# Substitutions in a minibinder against a Megasphaera DNA-binding protein

The target is a sigma factor-like helix-turn-helix DNA-binding protein from Megasphaera.

Target sequence: MADEKMKKAFLHVPNLTEQKGIVIKKALEEASSKGLTDVKGYFDNNTLEMQGKDNTGATVVLSHEFVGTGENFNGSRYPRHHSQQELEYNCSELYDAGYKQVQIAKKLGISQSRVSQILHKK

Starting binder: SEERREKLKNLIAKRVELGPGKRFAFNFQKVLEAILKENPDFSREEIIDAFAEFLQETMEELAQ

Here is the predicted structure of the unmutated complex.
């Protein structure tokens, strides 16, 4: 307990309340700059994840997290699909790239059950 | 001021849906439009700051 707090202070780890504020503010600024309208997400400990649609209908995922003394930012953008074939192609490509079905669903803006149905097709 | 910040947080709270597991949903454009329509002297930066504070406080309350 005390040793862990001392180690964090020695390494100049930012205050947890300050970290959460920074992560949330950066994510909101990015969502604003990208024109996101229908934002859904969650905030747990030092991680904030948002998913929304931009004005072209593209699905955008923004993920901000604070880990140790650093900050990780990840994101994706998938344009609105013009066909079922295009959606299935992106599902298959993401699956082959190693993403889990829940991650695929978020990036493509569809349900996980829909991802499962698509990936079980031959 | 404190009164301005609390007013902003109240306006934001009316437009943010909260769900299980520290989940939230809102329409960012609608929140901005509604607040600026009634309070044109607020800046985008002020609204984002209040929004971030609201989300942080709300998530801390849900952790109880």
């Amino acid at each position: 307990m005390a040793d862990e707090k001392m180690k964090k202070a020695f390494l100049h780890v930012p205050n947890l309340t300050e970290q959460k504020g920074i992560v949330i503010k950066k994510a909101l600024e990015e969502a604003s700059s990208k024109g996101l309208t229908d934002v859904k997400g969650y905030f747990d400990n030092n991680t904030l994840e948002m998913q929304g649609k931009d004005n072209t209908g593209a699905t955008v995922v923004l993920s901000h997290e604070f880990v140790g003394t650093g900050e990780n930012f990840n994101g994706s953008r998938y344009p609105r699909h013009h066909s079922q074939q295009e959606l299935e192609y992106n599902c298959s490509e993401l699956y082959d790239a190693g993403y889990k079905q829940v991650q695929i669903a978020k990036k493509l803006g569809i349900s996980q059950s829909r991802v499962s149905q698509i990936l079980h097709k031959k | 001021s404190e009164e301005r910040r609390e007013k902003l947080k109240n306006l934001i709270a009316k437009r943010v849906e909260l769900g299980p597991g520290k989940r939230f949903a809102f329409n960012f454009q609608k929140v901005l439009e509604a607040i600026l329509k009634e309070n044109p002297d607020f800046s985008r930066e002020e609204i984002i700051d209040a929004f971030a504070e609201f989300l942080q406080e709300t998530m801390e309350e849900l952790a109880q």

The structures and binding effects described here are all computed, and only experiments could confirm them.

Design 1. With I48E and Q56N, the binder scores far below the starting design, which remains the current lead. In the lead, Ile48 rests against target Leu28, while Gln56 lies over target Gly21 and hydrogen-bonds to the Thr17 backbone. The variant cannot be placed reliably, so its contacts are unknown. A carboxylate beside a leucine is a plausible liability, though either substitution could be responsible.

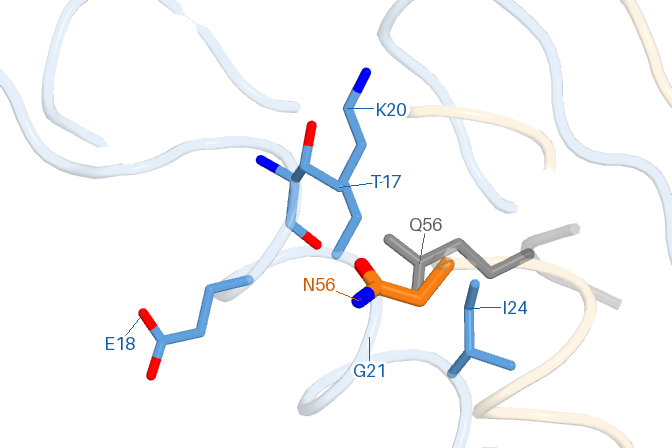
Q56N near target Thr17, Gly21 and Ile24, with the old side chain in gray, the new one in orange and target residues in blue. Here and below, any dashes link polar atoms that lie close in one sampled model; the discussion ignores those that don't recur across predictions.

Design 2. F24M with E45K is predicted to be harmful. Binder Phe24 pairs its backbone with target Gly41 and touches Tyr42, Leu48 and Met50. In the variant the binder strand slides along, so that Met24 pairs with target Phe43 and binder Phe26 takes over Gly41. Binder Glu45 has no stable partner, whereas Lys45 approaches target Lys25. Charge repulsion and lost nonpolar contact may both contribute.

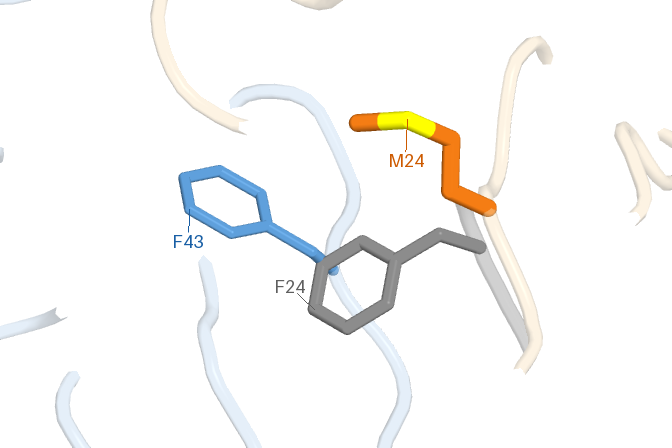
F24M beside target Phe43, with the old binder superimposed on the new pose.

Design 3. The A25Q and F51N variant is expected to be a weaker binder than the current lead. Ala25 originally meets target Lys40, and Phe51 meets target Leu28. No trustworthy arrangement emerges for the variant, but a small polar asparagine seems a poor replacement for a ring covering a leucine.

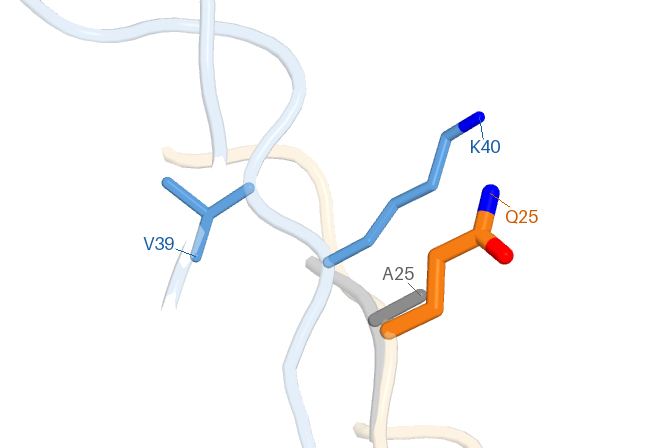
A25Q with target Val39 and Lys40.

Design 4. Combining F28Y and Q56N scores far above the starting design, and both are carried forward in the current lead. Phe28 touches target Ala31 and Ser32 and pairs with the Thr37 backbone. Tyr28 pairs with target Val39 instead, a shift in strand register, and settles among Leu28, Ala31, Val39 and Met50 while hydrogen-bonding to the Leu28 backbone. Asn56 keeps the contacts with target Thr17 and Gly21 and adds Ile24. Tyrosine's ability to fill a nonpolar pocket and reach its backbone is an attractive explanation, but neither substitution is tested alone.

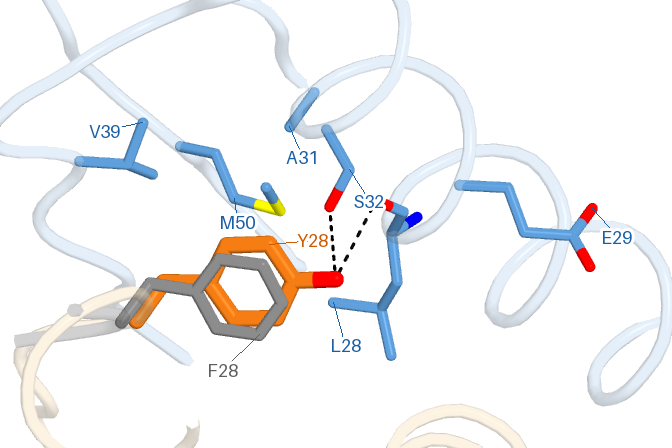
F28Y among target Leu28, Ala31, Val39 and Met50, with the old binder overlaid on the new pose.

Design 5. D49S and F51L together are predicted to be strongly deleterious. Asp49 forms a salt bridge with target Lys25, which Ser49 only grazes. Leu51 still meets target Leu28, as the phenylalanine does, while binder Gln29 loses its packing against target Thr37. The missing charge pair is the most obvious suspect.

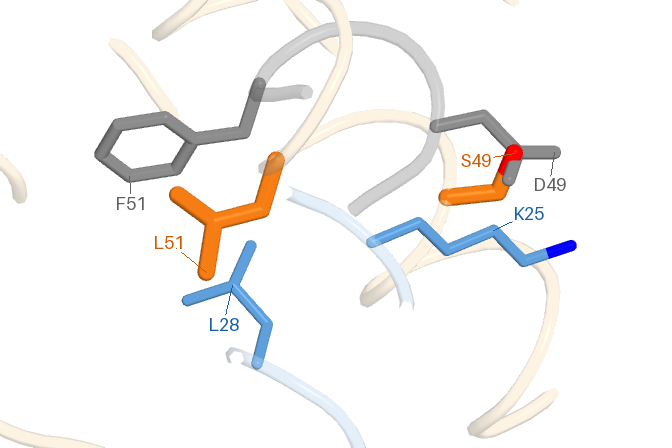
F51L and D49S opposite target Lys25 and Leu28.

Design 6. R23G plus A52V scores far below the current lead. Arg23 makes a salt bridge with target Glu49, and Ala52 fits against target Ile24 and Lys25. The variant has no dependable pose to inspect. Glycine necessarily gives up the salt bridge and may loosen the strand, while a branched valine may crowd the meeting of the helices.

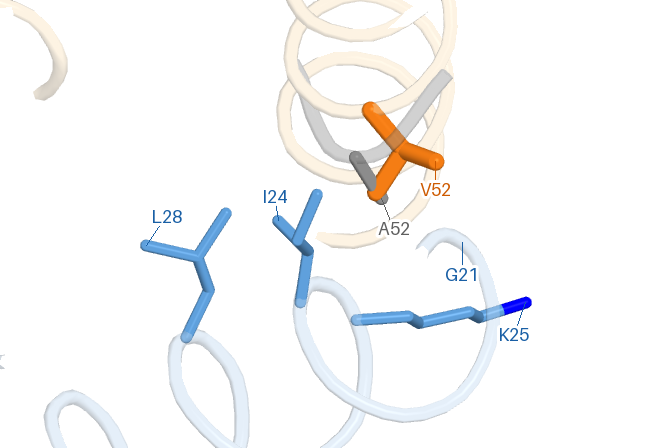
A52V facing target Gly21, Ile24, Lys25 and Leu28.

Design 7. A much weaker binder is expected from F26N with D49S. Phe26 pairs with the backbone of target Gly41 and leans on Phe43 and Leu48, whereas Asn26 merely brushes the target strand. Ser49 reduces the salt bridge with target Lys25 to a hydrogen bond, and binder Tyr28 loses its bond to the target Leu28 backbone. Removing the ring may unsettle its neighbours, although D49S could carry part of the cost.

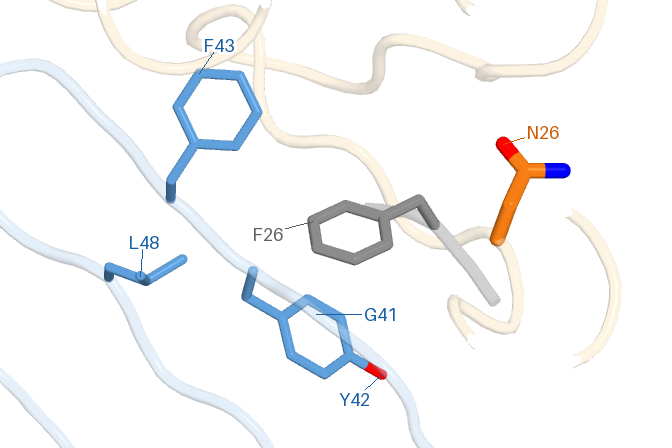
F26N alongside target Gly41, Tyr42, Phe43 and Leu48.

Design 8. R23K and L32V are predicted to be very harmful as a pair. Lys23 keeps the positive charge but fails to reproduce arginine's salt bridge with target Glu49, and only skims Gly41 and Tyr42. Val32 gives up leucine's marginal contact with target Ser32. Binder Tyr28 also loses its hydrogen bond to target Leu28 and its contact with Ala31, so some of the damage may be indirect.

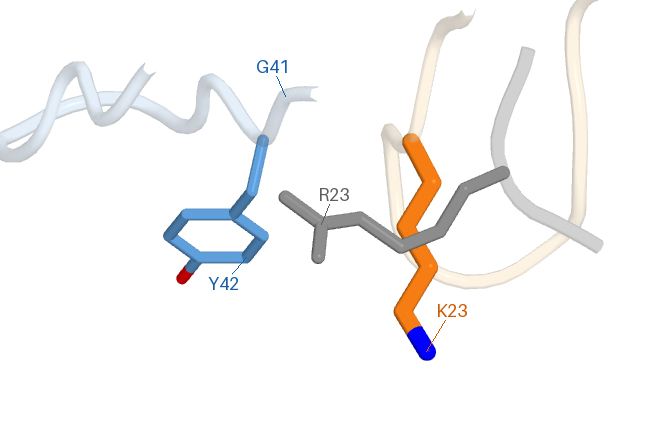
R23K near target Gly41 and Tyr42, with the old binder superimposed on the new pose.

Design 9. The variant carrying Q29A and E60Q scores far below the current lead. Gln29 hydrogen-bonds to the backbone of target Leu36 and Val39 and lies against Thr37, while Ala29 makes no lasting contact. Gln60 touches target Thr17 in place of glutamate's salt bridge with Lys20. Each substitution removes a polar anchor, and their shares cannot be separated.

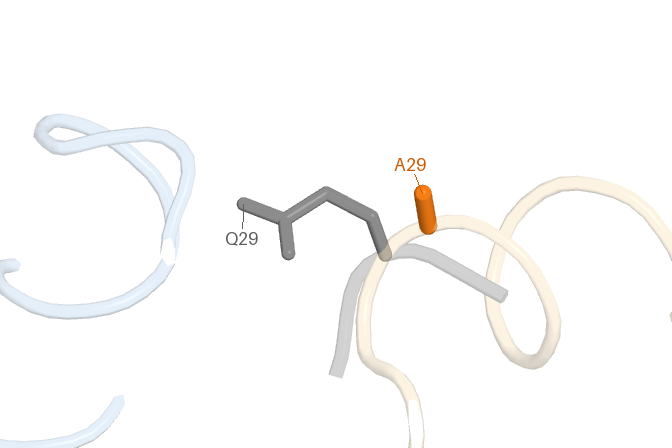
Q29A with the old binder overlaid on the new pose and no target residue near enough to draw.

Design 10. Q29N with K30E is predicted to be beneficial, and this design becomes the current lead. Asn29 retains glutamine's hydrogen bonds to the backbone of target Leu36 and Val39 and also reaches that of Asp38. Binder Arg23 gains contact with target Tyr42. The shorter amide may fit this target loop better. Position 30 has no steady partner as either lysine or glutamate, but its charge reversal could still contribute.

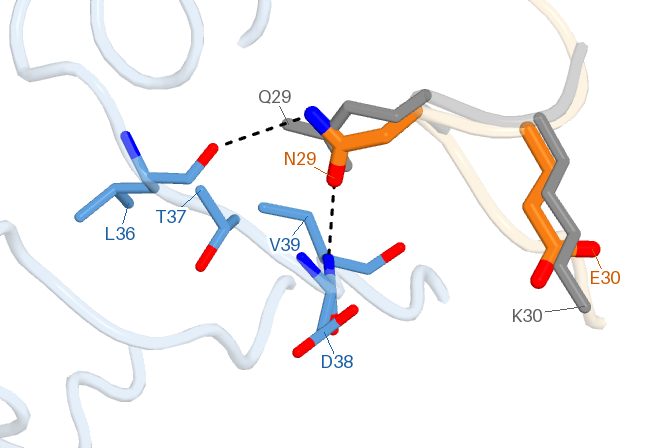
Q29N and K30E by target Leu36, Thr37, Asp38 and Val39.

Design 11. F24M and Y28M give what is expected to be a weaker binder. Met24 preserves the backbone pairing and packing that Phe24 now makes with target Phe43. Met28 holds on to target Val39 and still touches Leu28, but lacks tyrosine's hydrogen bond to the Leu28 backbone and its contacts with Ala31 and Met50. That less complete fit is the likelier cause.

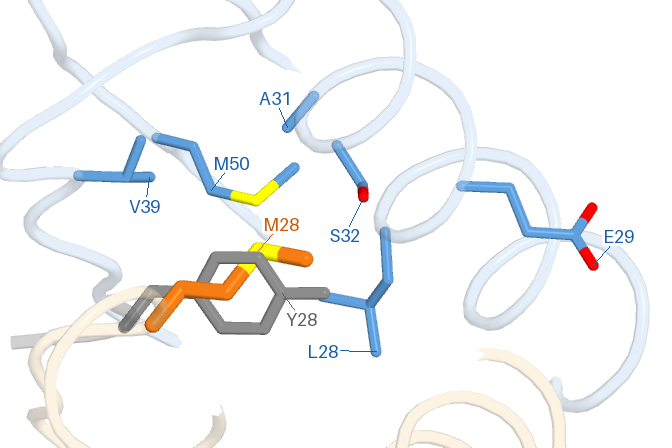
Y28M among target Leu28, Ala31, Val39 and Met50.

Design 12. Together, F24L and M59N are predicted to be neutral, and neither is kept. Leu24 engages target Phe43 much as phenylalanine does. Met59 spreads across target Phe43, Asn45, Asn46, Thr47 and Phe66, whereas Asn59 packs only against Phe43 and hydrogen-bonds to Asn46. Binder Val16 and Phe26 also lose contact with target Phe43. The contacts do not readily explain why these losses cost so little.

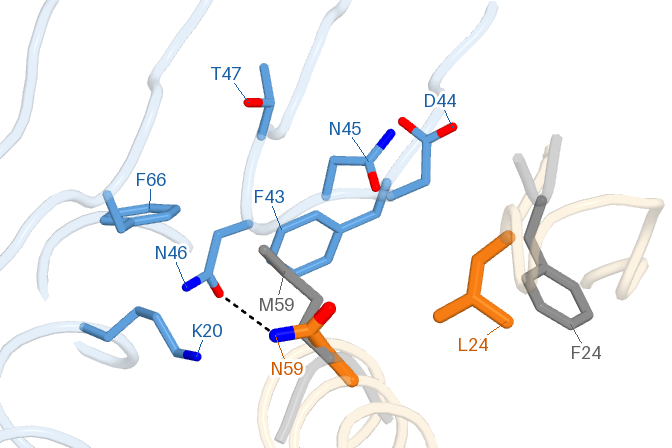
M59N and F24L around target Phe43, Asn45, Asn46, Thr47 and Phe66.

Design 13. A25V paired with M59N scores below the current lead. Val25 keeps alanine's contact with target Tyr42 and adds Lys40, and Asn59 again trades most of methionine's packing for a hydrogen bond to target Asn46. The losses elsewhere resemble those of design 12. The difference presumably lies in the partner substitution, but no lost contact at position 25 accounts for it.

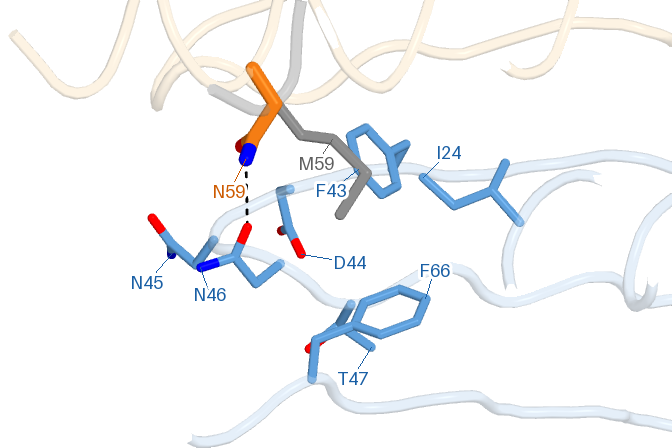
M59N with target Ile24, Phe43, Asn46 and Phe66.

Design 14. F24L with F51L is predicted to be harmless, though no improvement, so the lead stands. Leu24 keeps the backbone bond to target Phe43 without the packing. Leu51 stays against target Leu28, which binder Phe26 now also touches, perhaps compensating for the smaller side chain. This tolerance points toward D49S as the main problem in design 5, although the lead has changed since then.

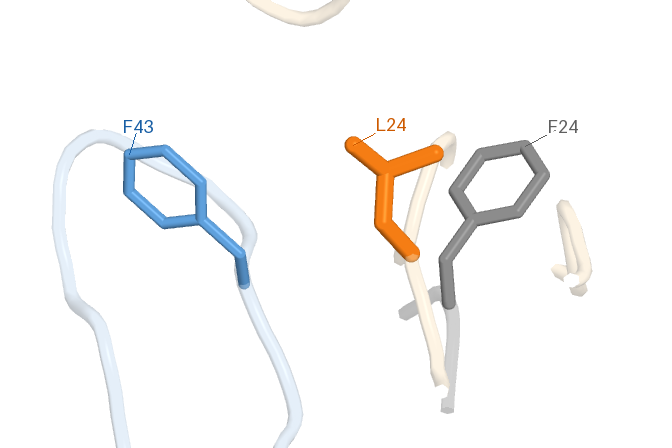
F24L next to target Phe43.

Design 15. The R23T and F24L variant scores about level with the current lead and is not carried forward. Thr23 still touches target Tyr42 and Asp44, and Leu24 keeps the backbone pairing with target Phe43. The salt bridge to target Glu49 disappears, but so does arginine's unfavorable approach to target Lys106. These effects may cancel, and threonine generally suits a strand. The salt bridge thus appears dispensable here.

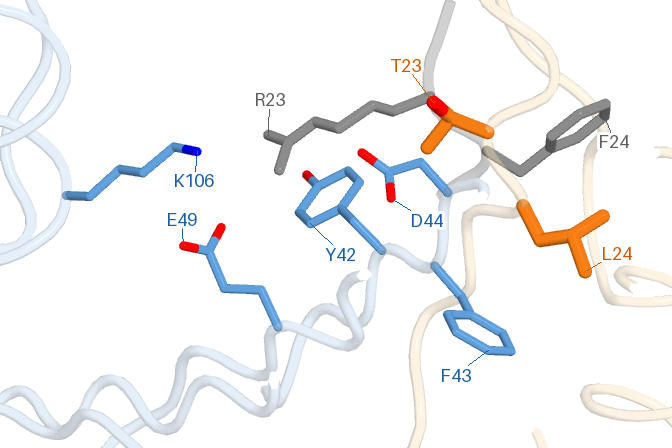
R23T and F24L with target Tyr42, Phe43, Asp44, Glu49 and Lys106.

Design 16. F51L combined with M59N is predicted to be deleterious. Leu51 maintains the contact with target Leu28, but Asn59 retains only Phe43 from methionine's patch of the target, this time without the Asn46 hydrogen bond. Binder Phe26 leaves target Phe43 and Leu48 and meets Leu28. Each substitution is tolerated alongside F24L, so trimming both nonpolar side chains from the same helix may be too much.

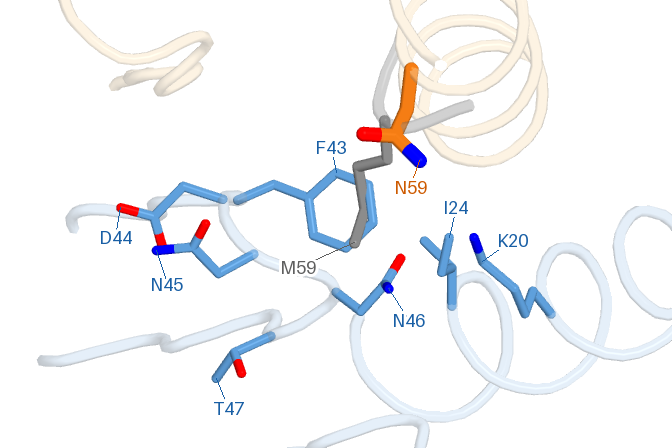
M59N near target Phe43, Asp44, Asn45 and Asn46.

The best overall is design 10, which carries F28Y, Q29N, K30E and Q56N. It scores far above the starting binder, and its interface is predicted with confidence.

Final sequence: SEERREKLKNLIAKRVELGPGKRFAFNYNEVLEAILKENPDFSREEIIDAFAEFLNETMEELAQ

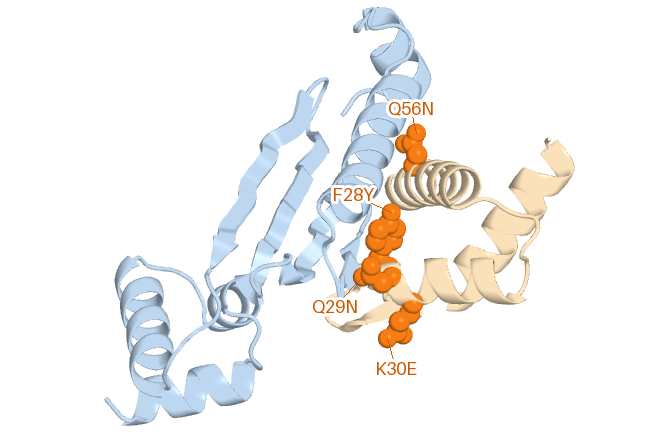
The final complex, with the target in pale blue, the binder in pale orange and side chains that differ from the start as orange spheres.

The predictions favor a binder that extends the target's sheet, pairing binder positions 24, 26 and 28 with the backbone of target Phe43, Gly41 and Val39. They favor phenylalanine at 26, tyrosine at 28 to combine nonpolar packing with a bond to the target Leu28 backbone, and an amide at 29, asparagine in the best design, for the target loop from Leu36 to Val39. Leucine is tolerated at 24, as is threonine at 23 alongside it.

Along the binder's last helix, the favored face is nonpolar. Ile48, Phe51, a small Ala52 and Leu55 cover target Ile24 and Leu28, and Met59 reaches target Phe43 and Phe66. Around this face, Asp49 and Glu60 pair with target Lys25 and Lys20, and Asn56 bonds to the target Thr17 backbone.

Because every substitution comes with a partner, the cautions are inferences. The predictions disfavor removing the acids at binder positions 49 and 60, putting lysine at 45 near target Lys25, and placing polar residues at 26, 48 or 51. They also argue against glycine or lysine at 23, methionine at 28, alanine at 29, extra bulk at 25 or 52, and shrinking 51 and 59 together.